# A nanobody against an Aquificaceae thioredoxin domain-containing protein

Target, a thioredoxin domain-containing protein from Aquificaceae: MWEGFEELTDKDIYDRAISGDKPAVVIFIKPEDPENERWFSLFSRLQRLYGDKVNFFYMDTSKTTSYQDLGIFVFPTVLYFRDTMELDRHDYFPSEEEVERSIRRLLRL

Starting nanobody, numbered sequentially along the chain: EVQLVESGGGLVQTGDSLRLSCAASGSTSSIKVMAWFRQAPGKQRELVARVNSGGNTKYADFAKVRFTISRDTAKQTVYLQMSSLRPEDTAVYYCAVAIGGRAYWGQGTQVTVSS

This is the structural model for those sequences.
């Protein structure tokens, strides 16, 4: 389902997303959640527009525990990282405008 | 740094109501989400409800009818109004907040519902 998105593990989320060389969008999911399809559809559109400047990842929370320390209480949740800082999050299904606004914050636009 | 203080737990009878409070203090202006969790003996901790910075709420299925989460932004306090309490609601109730990619947890308040 998450074509074009790289899957993160507990071992690599810090180096690849939180402190990565590009800003990151990380979507935390539970597998088989019916919400995943519309979240993927939305973020795939943004990945096509910004994927050369922003890395897009997902994390399967049935296999990982990093979401606990990040204060993610509901799923899906998306977090936006730049230079070790979480600049934004959505723990509800955001509009495309809301996502683009958060991505522009990551890019300092 | 954020400190969380829960209050309002206690021993009550089946059918009673309780209001739990959790006051956040410290660097609270960046709180993104406030939530209540509970943990019964021998069970995993489970979400009861959360309220985000926009005021939107989500509830676990068992809580949707009987429990209400709310937030007083001026006091940076989250509440859980529990109605029609049952013995299966007996648990330690924890307040949690999400700030800057970190979770902070309170120490918990015991709720015991006798038959």
């Amino acid at each position: 389902m998450w074509e074009g998105f790289e899957e993160l593990t507990d071992k690599d989320i810090y180096d690849r997303a939180i402190s990565g060389d590009k800003p990151a969008v990380v979507i935390f999911i539970k597998p088989e959640d019916p919400e995943n399809e519309r979240w993927f559809s939305l973020f795939s559109r943004l990945q096509r527009l910004y994927g050369d400047k922003v890395n897009f990842f997902y994390m399967d929370t049935s296999k990982t525990t990093s979401y606990q320390d990040l204060g993610i209480f509901v799923f899906p949740t998306v977090l936006y990282f730049r230079d070790t800082m979480e600049l934004d999050r959505h723990d509800y299904f955001p509009s495309e405008e809301e996502v683009e606004r958060s991505i522009r914050r990551l890019l300092r636009l | 740094e954020v400190q969380l203080v829960e209050s309002g737990g206690g021993l009550v009878q089946t059918g009673d109501s309780l209001r739990l409070s959790c006051a956040a203090s410290g660097s609270t202006s960046s709180i993104k989400v406030m939530a209540w969790f509970r943990q019964a003996p021998g069970k995993q901790r489970e979400l009861v409800a959360r309220v985000n910075s926009g005021g939107n709420t989500k509830y676990a299925d068992f809580a949707k009818v009987r429990f209400t989460i709310s937030r007083d932004t001026a006091k940076q306090t989250v509440y859980l109004q529990m109605s029609s309490l049952r013995p299966e609601d007996t648990a330690v109730y924890y307040c949690a907040v999400a700030i800057g990619g970190r979770a902070y947890w309170g120490q918990g308040t015991q709720v015991t519902v006798s038959s």

All structures and outcomes here are computed predictions, and none has been measured.

## The binder's CDR3 and CDR2

Binder G101 in CDR3 makes a backbone hydrogen bond to target E86. What happens with G to E at position 101?

Prediction: The design ranks far lower than the start, with no reliable binding pose. This spot may need glycine's small size or flexibility, and a negative charge beside E86 could add repulsion.

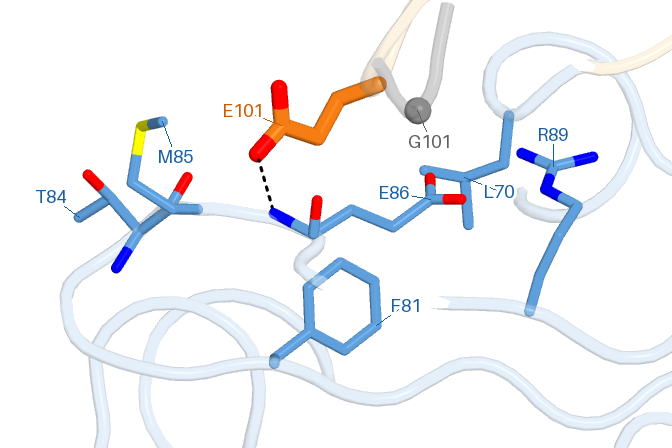
G to E at position 101 near target L70, E86 and R89, with the old side chain gray, the new one orange and target residues blue. Here and below, any dashes link polar atoms that lie close in one sampled model; the text counts only contacts that most of the models share.

Binder N52 in CDR2 hydrogen-bonds to target D91, while binder A98 rests against target G71 and F73. What about N to S at position 52 with A to V at position 98?

Prediction: The pair is predicted to destabilize the complex greatly, leaving its arrangement uncertain. Serine may fall short of D91, or valine may crowd F73. The start remains the working design.

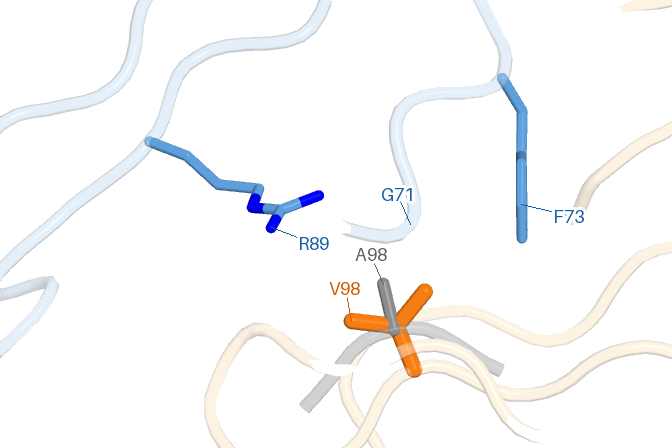
A to V at position 98, with target G71, F73 and R89.

## The edges of CDR1 and CDR2

Neither S29 nor S30 in the binder's CDR1 touches the target consistently. Does S to F at position 29 with S to G at position 30 matter?

Prediction: The design outperforms the start in silico and becomes the working design. Neither new residue makes a lasting contact, so the contacts do not explain the gain. An effect on loop shape is possible.

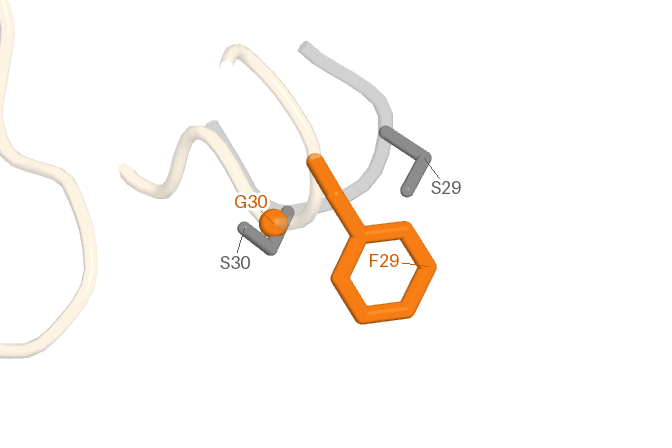
S to F at position 29 and S to G at position 30, with no target residue near enough to draw.

Binder N56 in CDR2 only grazes target Y92. How does N to Q at position 56 fare?

Prediction: It ranks higher and joins the working design. Q56 packs against Y92, although binder K58 loses its hydrogen bond to the target's D91 backbone. The extra methylene probably helps the side chain reach the aromatic ring.

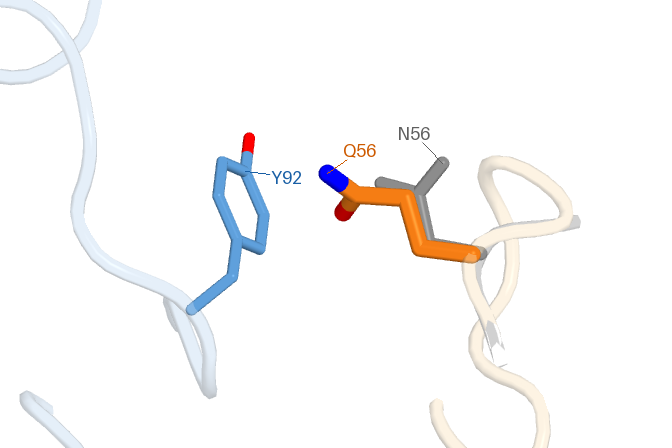
N to Q at position 56, with target Y92.

## Contacts along the target's loops and helix

Binder A35 sits against target F73, and binder G101 still bonds to target E86 through its backbone. What follows from A to M at position 35 with G to Y at position 101?

Prediction: This design severely underperforms the working design in silico, and no dependable pose emerges. Both mutations add considerable bulk where there may be little room, so either could be responsible.

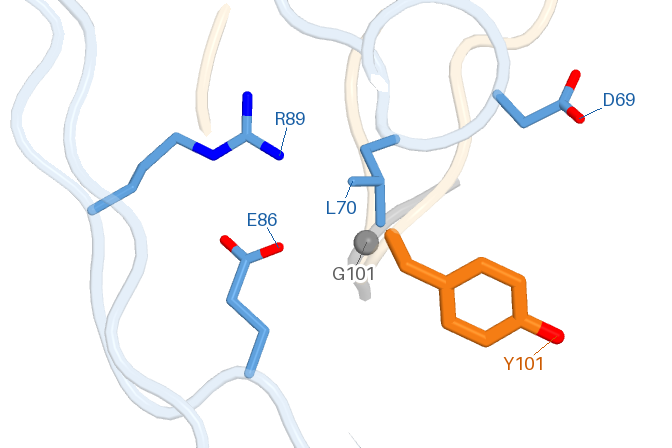
G to Y at position 101, overlaid on the earlier pose, with target D69, L70, E86 and R89.

Binder N52 hydrogen-bonds to target D91, and binder R102 brushes target D69, L70 and G71. What do N to D at position 52 and R to K at position 102 do?

Prediction: The design ranks far lower, with its placement unresolved. Lysine keeps the positive charge, but aspartate lacks the amide that can donate a hydrogen bond to D91. That makes position 52 the likelier cause, though it is not isolated.

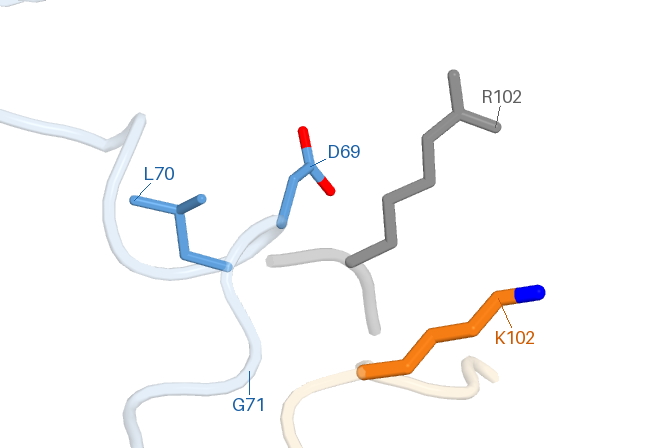
R to K at position 102, with target D69, L70 and G71.

Binder R50 packs against target D91, forms a salt bridge with it and hydrogen-bonds to its backbone. Binder A103 shares a backbone-to-backbone hydrogen bond with target D69. What about R to G at position 50 with A to V at position 103?

Prediction: These mutations are predicted to destabilize the complex strongly, and no convincing pose remains. Glycine cannot supply the salt bridge, and branched valine may hinder the close backbone approach to D69.

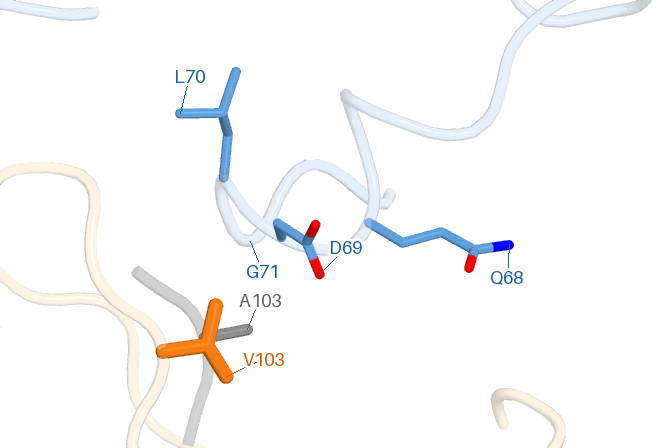
A to V at position 103, with target Q68, D69, L70 and G71.

Binder N52 has its bond to target D91, and binder R102 its faint contact with target D69 through G71. How do N to W at position 52 and R to N at position 102 compare?

Prediction: The design ranks far below the working design, without a trustworthy pose. Tryptophan may be too large to reproduce asparagine's bond, while the other mutation removes a positive charge near D69. Their effects cannot be separated.

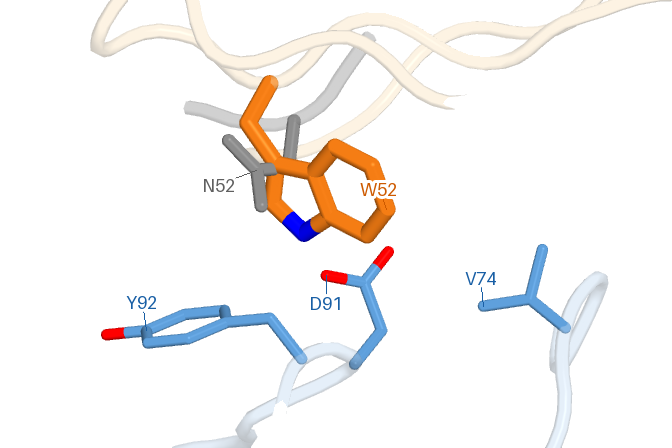
N to W at position 52, overlaid on the earlier pose, with target V74, D91 and Y92.

## CDR1 and its neighbours

Binder K32 lightly touches target E86, L87 and R89, while binder I99 has no consistent contact. What comes of K to R at position 32 with I to A at position 99?

Prediction: The pair is predicted to stabilize the complex, and both mutations enter the working design. R32 forms salt bridges with target E86 and D88 and hydrogen-bonds to the backbones of E86 and L87. It also packs against target R89 despite their like charges. A99 stays out of steady contact, and binder G101 loses its bond to E86. Arginine's broad guanidinium group plausibly suits this acidic strand, but A99 may contribute too.

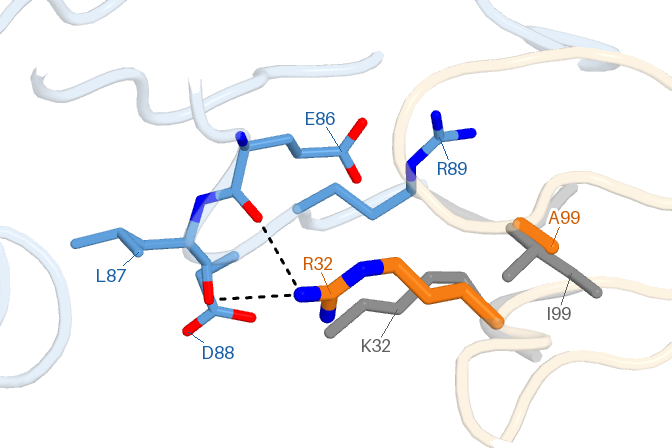
K to R at position 32 and I to A at position 99, with target E86, L87, D88 and R89.

Binder A35 contacts target F73, and binder A103 now packs against target D69 as well as bonding to its backbone. What happens with A to M at position 35 and A to L at position 103?

Prediction: The design underperforms by a wide margin in silico, and its binding arrangement is unclear. Either larger side chain could push apart surfaces that alanine lets meet.

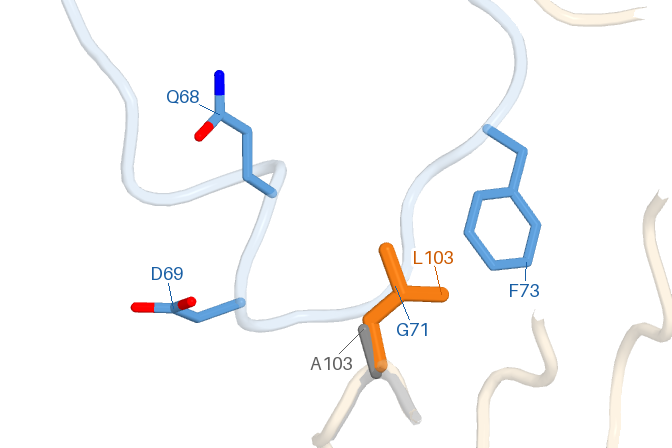
A to L at position 103, overlaid on the earlier pose, with target Q68, D69, G71 and F73.

Binder V33 leans on target F73. What does V to I at position 33 do?

Prediction: It ranks lower, so valine stays. I33 keeps the F73 contact and also reaches target D91. The added contact brings no benefit, perhaps because it puts a nonpolar group beside a charged residue that already has polar partners.

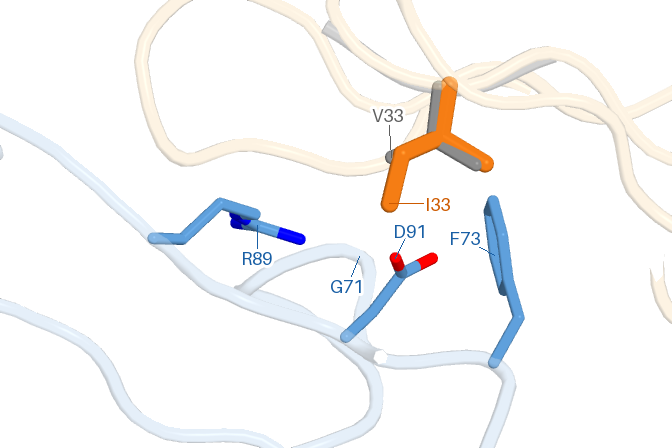
V to I at position 33, with target G71, F73, R89 and D91.

## Position 50 and the CDR3 surface

Binder R50 holds target D91 through packing, a salt bridge and a hydrogen bond to its backbone. How does R to S at position 50 fare alone?

Prediction: The mutation is predicted to destabilize the complex substantially. S50 instead hydrogen-bonds to the backbone of target F73. That bond seems a poor substitute for a long, positive side chain engaging D91, which glycine also lacks.

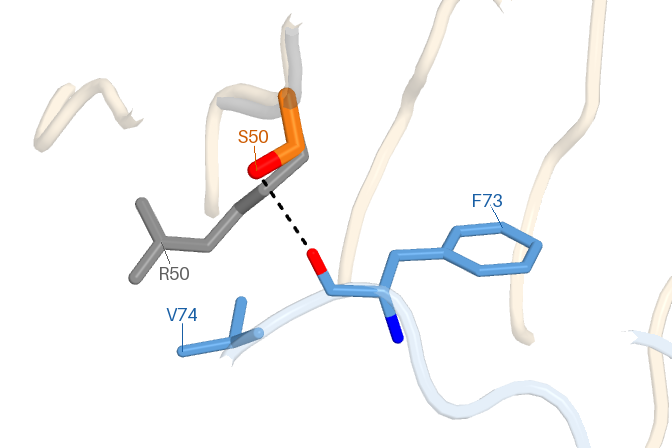
R to S at position 50, with the earlier binder overlaid on the new pose, near target F73 and V74.

Binder A96 packs against target F73, while binder G101 now only skims target D69, L70 and E86. What about A to Q at position 96 with G to E at position 101?

Prediction: The design ranks far lower and has no well-defined pose. Glutamine brings polar bulk to a hydrophobic contact, but E101 ranked far lower alone in an earlier design, so the cost of Q96 is unknown.

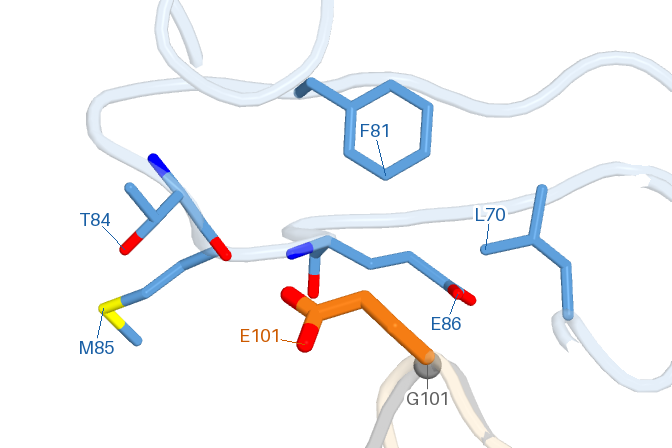
G to E at position 101, overlaid on the earlier pose, with target L70, F81, T84, M85 and E86.

Binder A103 both packs against target D69 and bonds to its backbone. What is the effect of A to G at position 103?

Prediction: The design underperforms the working design in silico. G103 keeps the backbone bond but loses the packing. Alanine's methyl group probably fills a small space here and may also steady the backbone.

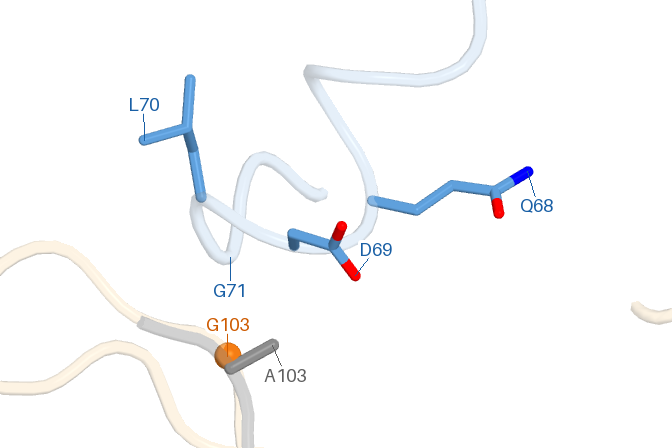
A to G at position 103, with target Q68, D69, L70 and G71.

Binder G101 makes only glancing contact with target D69, L70 and E86. What happens with G to D at position 101?

Prediction: It ranks far lower, with no reliable pose. Acidic neighbours may repel aspartate, but the design containing uncharged tyrosine here also fared very poorly. A need for glycine's size or backbone freedom would fit all these results.

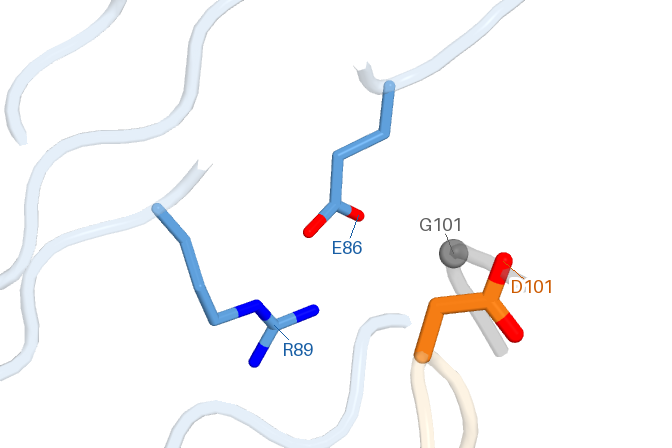
G to D at position 101, with target E86 and R89.

Binder A98 lies against target G71 and F73, and binder A103 packs and bonds with target D69. What do A to T at position 98 and A to T at position 103 do together?

Prediction: The pair is predicted to destabilize the complex heavily, leaving the binder's placement in doubt. Threonine branches close to the backbone, like valine, and could crowd either site. The working design keeps both alanines.

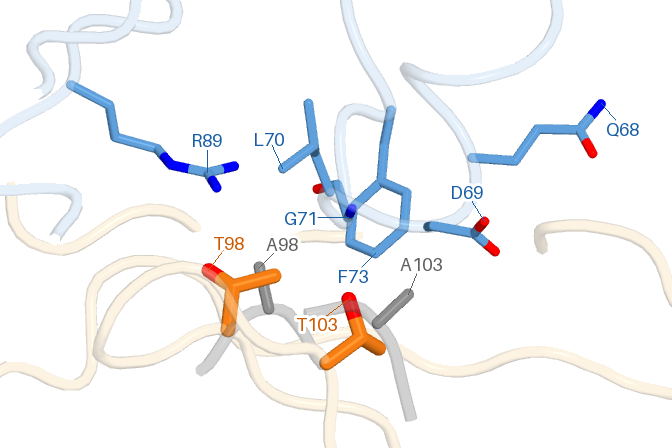
A to T at positions 98 and 103, with target Q68, D69, L70, G71, F73 and R89.

## The interface as a whole

The best design carries F29, G30, R32, Q56 and A99. It ranks far higher than the start, and its interface is predicted with confidence.

Final nanobody: EVQLVESGGGLVQTGDSLRLSCAASGSTFGIRVMAWFRQAPGKQRELVARVNSGGQTKYADFAKVRFTISRDTAKQTVYLQMSSLRPEDTAVYYCAVAAGGRAYWGQGTQVTVSS

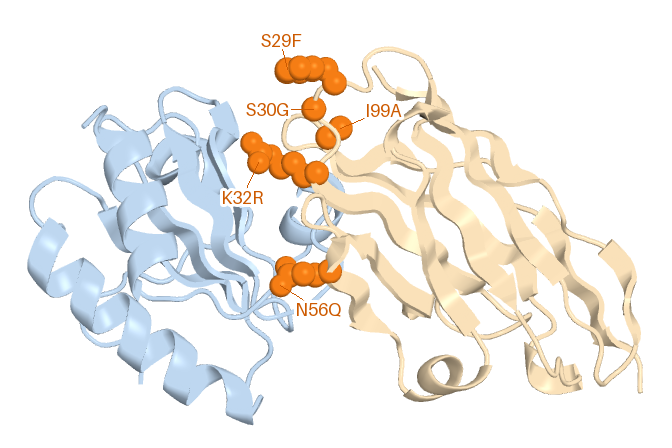
The whole final complex, with the target pale blue, the binder pale orange and side chains changed from the start as orange spheres.

The predictions favor a compact hydrophobic seat for target F73, formed by binder V33, A35, F37, A96 and A98. Every design that enlarges one of these residues ranks lower, although only V33 is changed alone.

Around that seat, they favor positive side chains and hydrogen-bond donors facing the target's acidic residues. Binder R50 and N52 meet target D91, with the clearest evidence for R50, and binder R32 meets target E86 and D88. At the edge, binder Q56 reaches target Y92 and binder K58 rests on target V74.

In CDR3, the predictions favor glycine at position 101 and alanine at position 103, beside target D69. They weigh against shortening R50, placing an acid at position 101, stripping the methyl group from A103, or adding bulk where small residues meet the target.